Nanobody design against a PilZ domain-containing protein

The target is a PilZ domain-containing protein from Bacillaceae, with this sequence: MRYRREESFRYKFITPLYCFYSIGNKEEQLKDGKILDLSPNGLRLETSIDLPLATTSIHLTFGLNSNSIRVTGDIQWKKTYSKTCIAGLQLQNDEALKQKIINELKEYVKRERKSGLLNKH

The starting nanobody, numbered sequentially along the chain: QVQLQESGGGLVQAGGSLRLSCAASGNIFGIRVMGWYRQAPGKEREFVAGISETLTIYADSVKGRFTISRDNAKNTVYLQMNSLKPEDTAVYYCAAYDSVDDYDYWGQGTQVTVSS

Predicted complex (target, then binder):
């Protein structure tokens, strides 16, 4: 049901998961990014641009299985490199969305293990 | 440089349909996300629909009426607009994001006018 104290279900993607993101409300085009890991409460996002730390939210869309998942996250920290930025986001999720993410991650992990991606190309 | 060319705009009666096309040309290697935005007179430009290899997204105002699709062989994105309403009247802009150069490309826009 709920993970206690830093034991939340978090999955680190073997191949980073592509997503769309935008910064703030509008005027920003949708950009592609990579989700490095995902839990019901947070994710790490890799981008090719620097991200703000200010009050602006990041809106993300990604697909784990056949369905799209939409989340809004607030940047908690970032590390900027010469060609990439990696940021940790805390998601603004209600309990229903958290459960949806848990269920989608469980199905995704089952599919990945069946495909043998961990021991094949 | 990437060039985006929109086509398919025009005048249509409410309830009608139009199909917009956006062809991307030039150094398109880094283009992974394309989409449509629109701007009505006196309003801010707003997101309509976006597409990548793995995802599609729609603004709530067009969901169920508009469909974005892509022909990778032609590097062309389409916006099928059905059940058009007068509030869909706007200049529609094609947009593309180059993730290699981290650069936003915009078309010059195509007018869509929906008459009541």
């Amino acid at each position: 049901m709920r993970y206690r104290r830093e034991e939340s279900f978090r999955y680190k993607f073997i191949t980073p998961l592509y997503c769309f993101y935008s910064i703030g409300n509008k005027e920003e085009q949708l950009k592609d990014g990579k989700i490095l890991d995902l839990s019901p409460n947070g994710l790490r996002l890799e981008t090719s641009i620097d991200l703000p730390l200010a009050t602006t939210s990041i809106h993300l869309t990604f697909g784990l299985n056949s369905n799209s998942i939409r989340v809004t996250g607030d940047i908690q920290w970032k590390k900027t490199y010469s060609k990439t930025c990696i940021a940790g986001l805390q998601l603004q999720n209600d309990e229903a969305l958290k459960q949806k993410i848990i269920n989608e991650l469980k199905e995704y992990v089952k599919r990945e293990r069946k495909s043998g991606l961990l021991n094949k190309h | 440089q990437v060039q985006l060319q929109e086509s398919g705009g025009g005048l249509v009666q409410a309830g009608g349909s139009l199909r917009l096309s956006c062809a991307a040309s030039g150094n398109i290697f880094g283009i992974r996300v394309m989409g449509w935005y629109r701007q009505a007179p006196g309003k801010e430009r707003e997101f309509v629909a976006g597409i990548s290899e793995t995802l599609t997204i729609y603004a709530d105002s067009v969901k169920g009426r508009f469909t974005i699709s892509r022909d990778n062989a032609k590097n062309t994105v389409y916006l099928q607009m059905n059940s058009l309403k007068p509030e869909d009247t706007a200049v529609y802009y094609c947009a593309a994001y180059d993730s290699v150069d981290d650069y936003d490309y915009w078309g010059q826009g195509t007018q869509v006018t929906v008459s009541s």

All structures and binding effects described here come from computation, and none has been measured.

Round 1. The Gly50Lys substitution in CDR2 is predicted to severely compromise affinity for the target. The binder's Gly50 only grazes target Phe20, and with lysine there the model cannot place the binder reliably. There is probably little room for a long, charged side chain beside that ring. The starting design remains the running best.

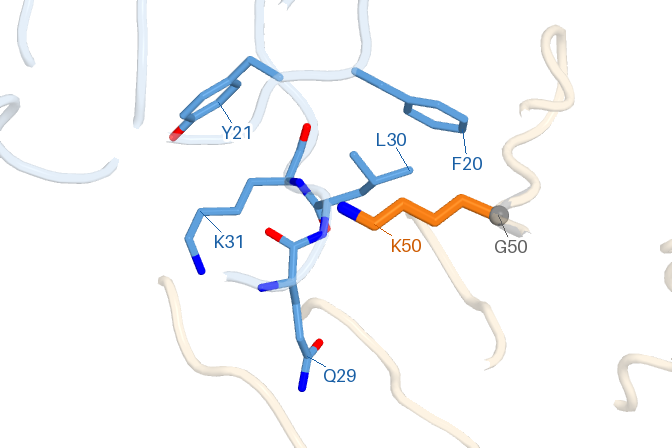
Gly50Lys laid onto the earlier pose near target Phe20 and Leu30, with the old side chain gray, the new one orange and target residues blue. Dashes in these pictures mark polar contacts in a single prediction; the discussion ignores those that don't recur across predictions.

Round 2. Following Val33Glu in CDR1 and Ser52Gln in CDR2, the binder is expected to bind much more weakly. Its Val33 rests against target Phe20, Leu30, Lys31 and Asp32, and its Ser52 also meets Phe20. The variant has no dependable pose. Glutamate may be poorly suited to a partly hydrophobic site next to an aspartate, but glutamine could also crowd the ring. Neither is kept.

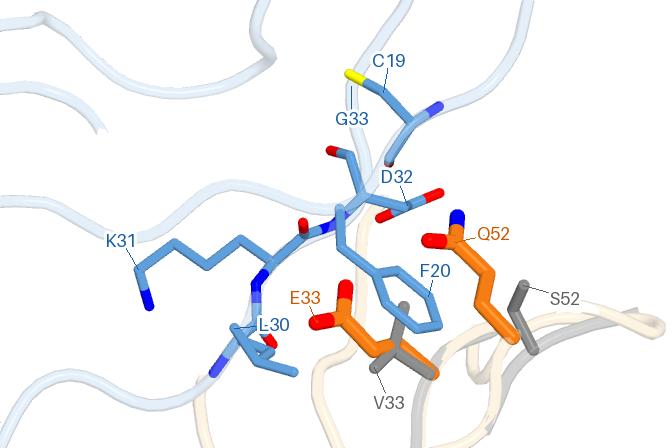
Val33Glu and Ser52Gln laid onto the earlier pose, with target Phe20, Leu30, Lys31 and Asp32.

Round 3. Per the model, Gly50Asp probably impairs recognition of the target greatly. Once more, a light touch on target Phe20 gives way to an uncertain complex. Since both charges fare badly here, the likely problem is added bulk or the burial of any charge. Glycine stays.

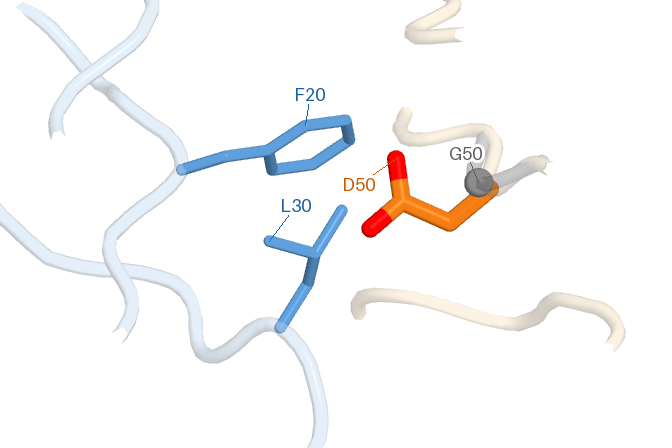
Gly50Asp laid onto the earlier pose, beside target Phe20 and Leu30.

Round 4. For Tyr97Glu in CDR3, the computed effect on affinity is strongly detrimental. The binder's Tyr97 lies against target Lys31. Glutamate might look like a natural partner for lysine, yet no credible binding mode emerges. The ring's broad surface, which can cover a lysine's hydrocarbon stem, seems to matter more than an opposite charge. Tyrosine is retained.

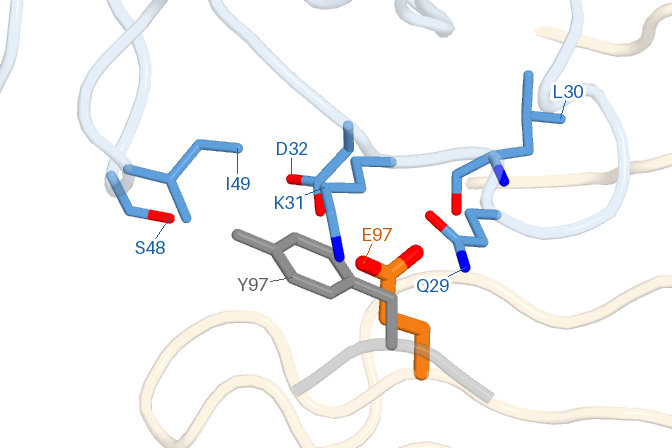
Tyr97Glu, with target Lys31, Asp32 and Ile49.

Round 5. In complex with the target, the CDR1 variant carrying Arg32Met and Val33Tyr is predicted to lose a great deal of affinity. The binder's Arg32 forms a salt bridge with target Asp32, which methionine cannot do, and tyrosine needs far more space than valine beside target Phe20. Either could explain why the pose becomes unreliable, and both are dropped.

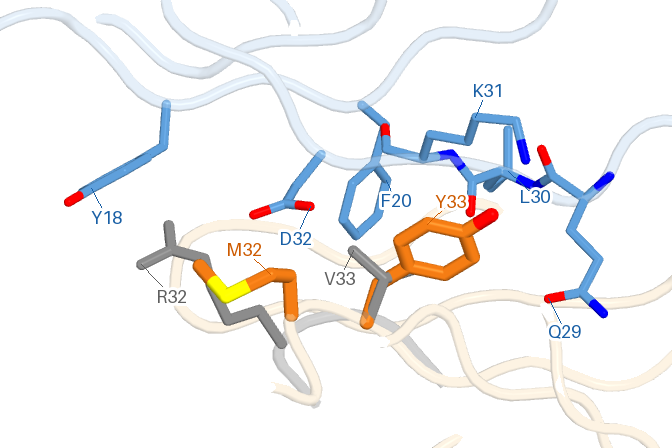
Arg32Met and Val33Tyr laid onto the earlier pose, with target Phe20, Lys31 and Asp32.

Round 6. Here Thr54Gln in CDR2 is examined, and modelled binding is enhanced by it. Threonine hardly reaches target Tyr18, whereas glutamine settles against it. The longer side chain plausibly spans the gap, and its flat amide suits an aromatic neighbour. This variant becomes the running best.

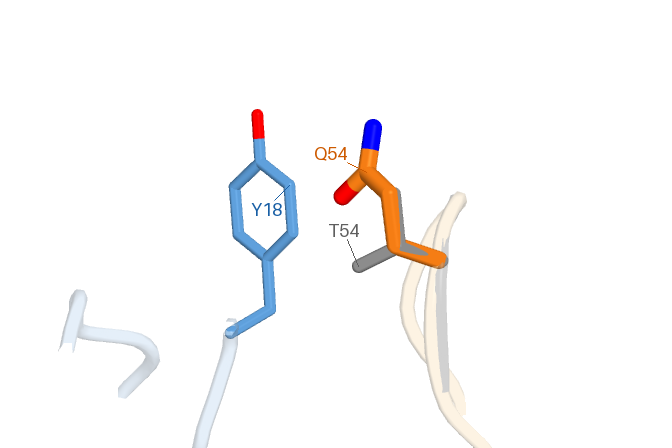
Thr54Gln beside target Tyr18, with the old binder laid onto the new pose.

Round 7. The Ile57Val substitution in CDR2 is predicted to compromise affinity sharply. The binder's Ile57 contacts target Phe20, Leu30 and Thr61. Valine is only one carbon smaller, but the model no longer finds a trustworthy complex. This suggests that the mostly hydrophobic patch needs isoleucine's full reach, so Ile57 stays.

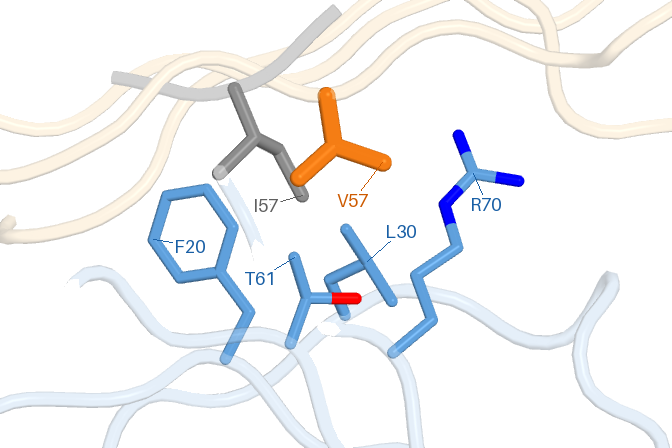
Ile57Val, with target Phe20, Leu30 and Thr61.

Round 8. Following Tyr97Arg and Asp102Asn, both in CDR3, computed binding is much weaker. In the running best, Tyr97 lies along target Lys31 and makes a backbone hydrogen bond to target Gln29, while the binder's Asp102 touches target Ile49. The variant cannot be positioned with confidence. Besides removing the ring, the pair makes the loop more positive near Lys31, which may add repulsion. Both are discarded.

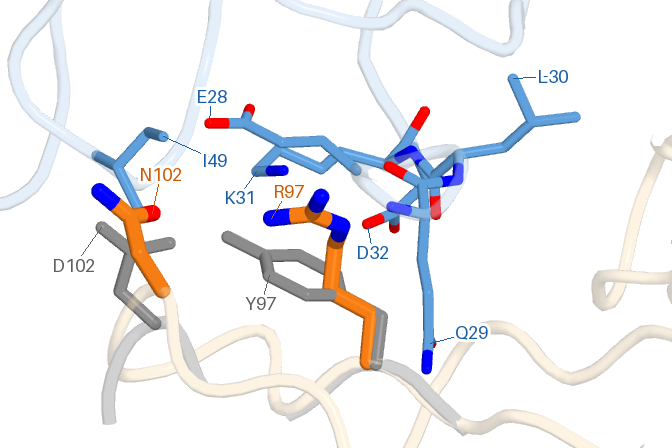
Tyr97Arg and Asp102Asn laid onto the earlier pose, with target Gln29, Lys31 and Ile49.

Round 9. Per the model, Tyr97Asp probably impairs recognition severely. Tyrosine's contacts with target Gln29 and Lys31 are replaced by no well-defined interface. Aspartate offers even less packing surface than glutamate, supporting the idea that a negative charge cannot stand in for the ring. The running best is unchanged.

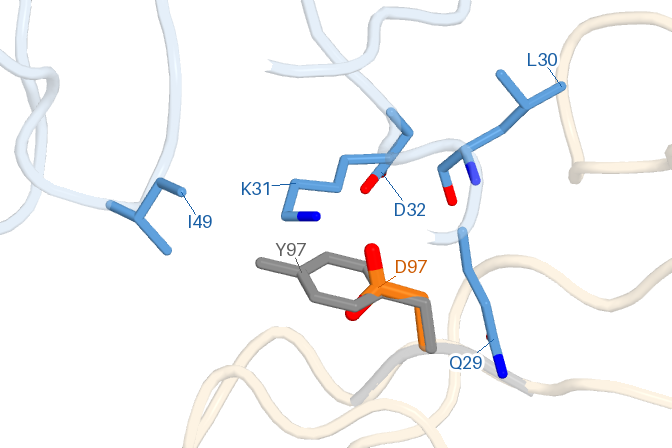
Tyr97Asp laid onto the earlier pose, with target Gln29 and Lys31.

Round 10. For Val33Met in CDR1 with Ala96Arg in CDR3, the expected effect on affinity is highly detrimental. The binder's Val33 fits against target Phe20, Lys31 and Asp32, and its Ala96 backbone hydrogen-bonds to target Gln29. Both replacements are larger, so crowding may be why no convincing pose remains. Neither is kept. All the Val33 replacements so far fare badly, though always alongside another substitution.

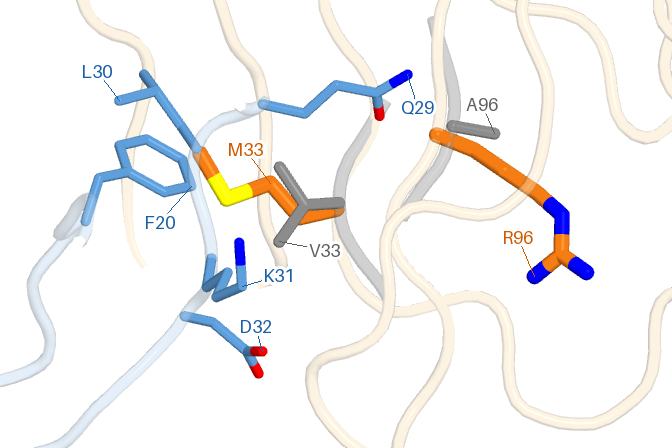
Val33Met and Ala96Arg laid onto the earlier pose, with target Phe20, Gln29, Lys31 and Asp32.

Round 11. For the bound nanobody, Ala95Asn in CDR3 is predicted to be an affinity-reducing change. Alanine touches target Gln29, but asparagine holds no lasting target contact, and the binder's Tyr37 and Ala96 also let go of Gln29. The binder's Val33 trades target Lys31 for Leu30, and its Asp102 gains a salt bridge to Lys31, apparently without making up the loss. The larger, polar residue seems to unsettle the local fit, so alanine stays.

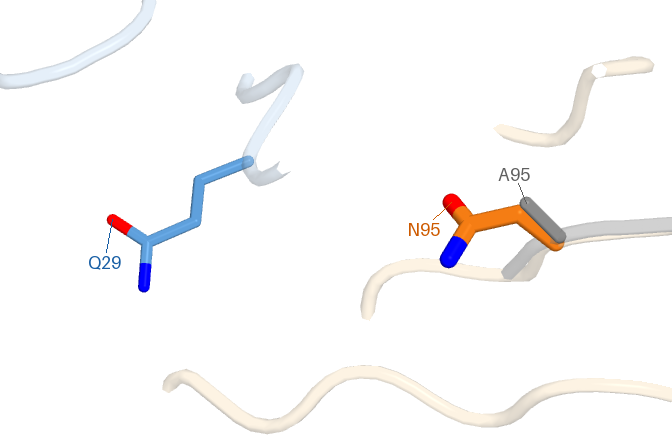
Ala95Asn beside target Gln29.

Round 12. Here Asp104Tyr in CDR3 is examined, and predicted binding is enhanced by it. In the running best, aspartate contacts only target Gln29. Tyrosine keeps that contact, extends to target Leu30 and hydrogen-bonds to its backbone, a likely source of the gain. Nearby, the binder's Asp102 forms a salt bridge with target Lys31, its Tyr37 shifts from target Gln29 to Glu28, and its Ala95 and Ala96 release Gln29. Tyr104 joins Gln54 in the running best.

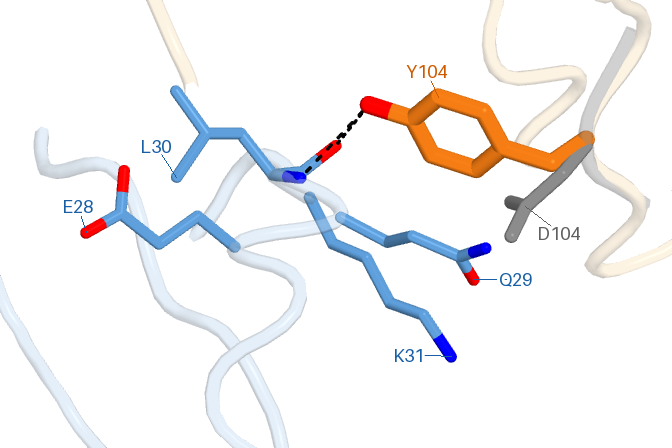
Asp104Tyr, with target Glu28, Gln29, Leu30 and Lys31.

Round 13. The Tyr97Gln and Ser99His substitutions in CDR3 are together predicted to compromise affinity. Glutamine still meets target Lys31, and histidine, like serine, only brushes target Ser48 and Ile49. The binder's Val33 gains target Leu30, but its Tyr104 stops packing against that residue and its Tyr37 loses target Glu28. Removing the ring at 97 may loosen the neighbouring contacts, though histidine could contribute. Neither is carried forward.

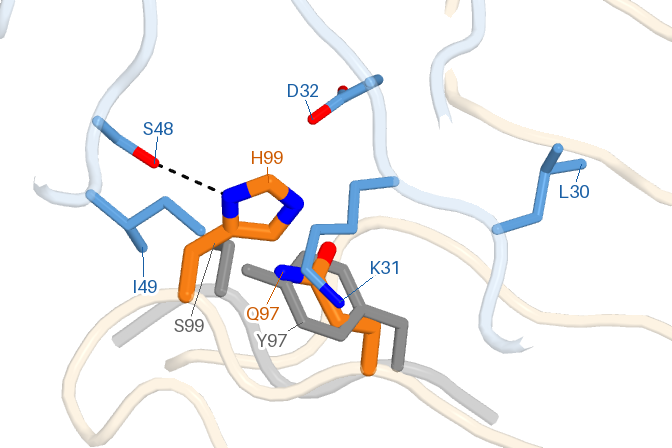
Tyr97Gln and Ser99His, with target Lys31, Ser48 and Ile49.

Round 14. Following Gln54Ser in CDR2 and Tyr104Phe in CDR3, the binder is expected to bind more weakly. Serine has no persistent hold on target Tyr18. Phenylalanine lies against target Gln29, Leu30 and Lys31 but, lacking the hydroxyl, loses the hydrogen bond to the Leu30 backbone. Both losses are plausible causes, and their shares cannot be separated. Gln54 and Tyr104 remain.

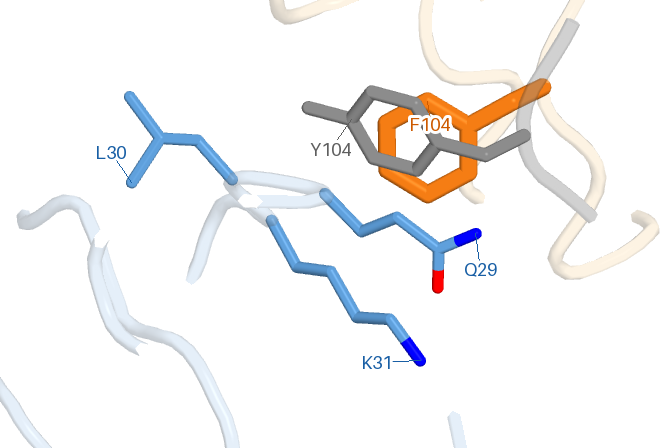
Tyr104Phe, with target Gln29, Leu30 and Lys31.

Round 15. Per the model, Ser99Trp in CDR3 probably leaves recognition of the target intact. Serine skims target Asp32, Ser48 and Ile49. Tryptophan makes firmer contact with Ser48, and the binder's Arg32 gains a hydrogen bond to that same residue. The contacts do not explain why this brings no benefit, but the position evidently tolerates bulk. The running best keeps serine.

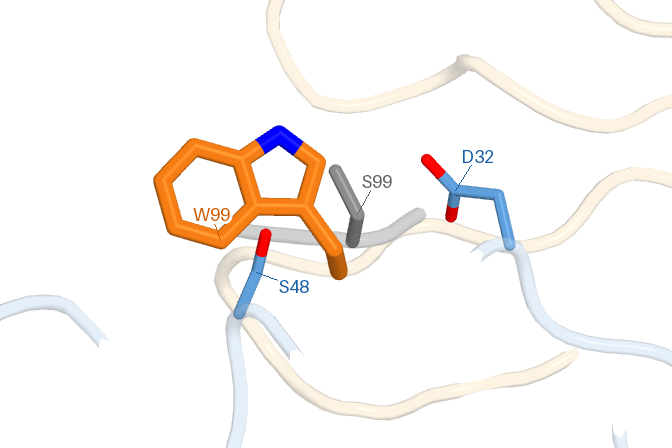
Ser99Trp, with target Asp32 and Ser48.

Round 16. For Ile51Pro in CDR2, the modelled effect on affinity is severely detrimental. The binder's Ile51 makes only marginal contact with target Phe20, too little to explain why the variant has no reliable pose. Proline lacks a backbone NH and may distort the strand leading into CDR2, where this isoleucine typically faces the nanobody's core. Isoleucine is retained.

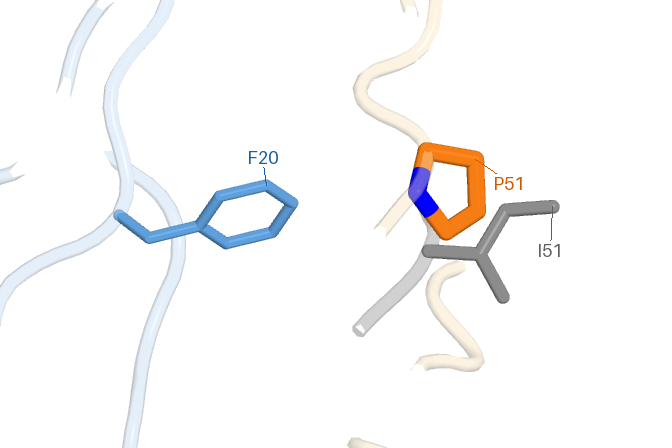
Ile51Pro beside target Phe20.

Round 17. In the complex, the CDR2 variant with Gln54Glu and Leu55Glu is predicted to have reduced affinity. Both glutamates touch target Tyr18, but position 55 loses leucine's contacts with target Cys19 and Phe20. The binder's Arg32 and Val33 give up packing with target Asp32 and Lys31 respectively, while its Tyr37 leaves target Glu28 for Gln29 and Leu30, and Val33 also reaches Leu30. Lost hydrophobic cover is a likely cause, although the charge at 54 may matter too. Both are set aside.

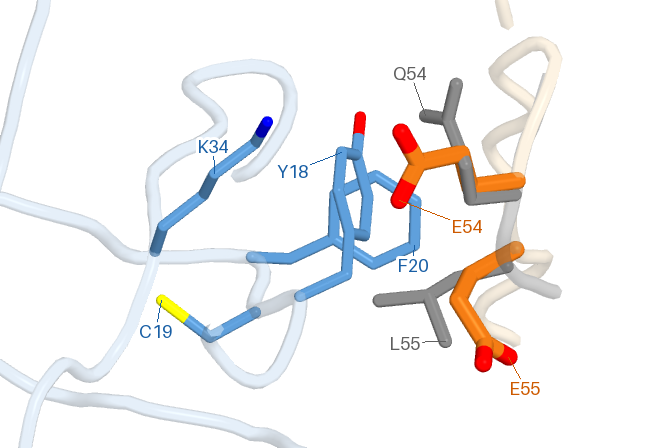
Gln54Glu and Leu55Glu, with target Tyr18, Cys19 and Phe20.

Round 18. Here Glu53Pro in CDR2 and Tyr97Trp in CDR3 are examined together, and predicted binding is greatly enhanced by them. Tryptophan keeps tyrosine's contact with target Lys31 and also reaches target Ile49. Glu53 has no stable target contact, while proline lightly touches target Asp32. The binder's Ser52 now meets Asp32, its Ile57 regains target Leu30, and its Phe47 backbone hydrogen-bonds to target Glu28. The larger ring fits the pattern at 97, but proline may also help by stiffening CDR2 or removing a negative charge near Asp32. Both are kept, with the credit undivided.

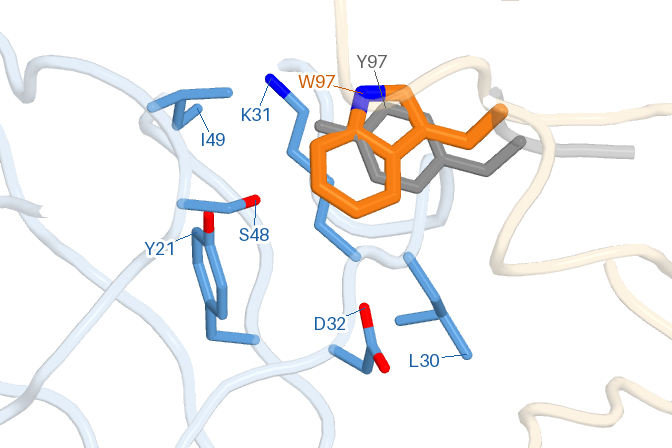
Tyr97Trp, with target Lys31, Asp32 and Ile49.

The best design overall is the one from round 18, carrying Glu53Pro, Thr54Gln, Tyr97Trp and Asp104Tyr. It is predicted to bind far better than the starting nanobody, with a confidently modelled interface.

Its sequence is: QVQLQESGGGLVQAGGSLRLSCAASGNIFGIRVMGWYRQAPGKEREFVAGISPQLTIYADSVKGRFTISRDNAKNTVYLQMNSLKPEDTAVYYCAAWDSVDDYYYWGQGTQVTVSS

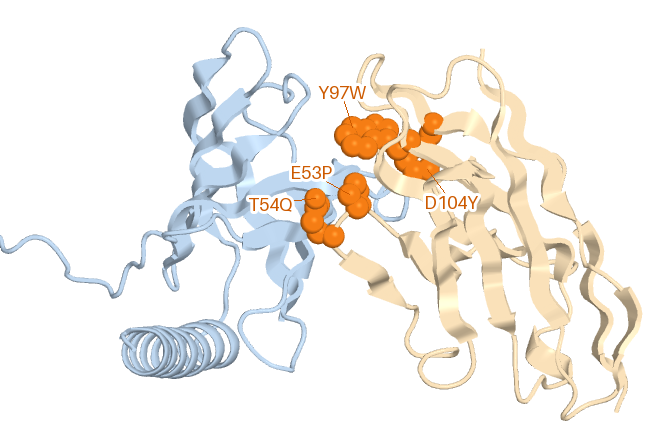
The whole final complex, with the target pale blue, the binder pale orange and side chains that differ from the start as orange spheres.

Around target Tyr18, Phe20 and Leu30, the predictions favor closely fitted, largely hydrophobic cover from the binder's Val33, Leu55, Ile57 and framework Phe47. Small Ser52 sits alongside, and Gln54 supplies the reach to Tyr18.

Along target Glu28 to Asp32, they favor aromatic side chains supported by polar contacts. Binder position 97 does best with a large ring against target Lys31, with tryptophan also reaching Ile49 in a design that includes Pro53. Position 104 suits tyrosine, which both packs and bonds to the target's Leu30 backbone. The binder's Tyr37 and Phe47 hold target Glu28, and its Arg32 and Asp102 form salt bridges with target Asp32 and Lys31 respectively.

The predictions disfavor charged side chains at binder positions 50 and 97, shortening Ile57, asparagine at 95 and proline at 51, and bulk at 99 earns nothing. Replacing Val33 or Leu55 also looks risky, though that evidence comes only from paired substitutions.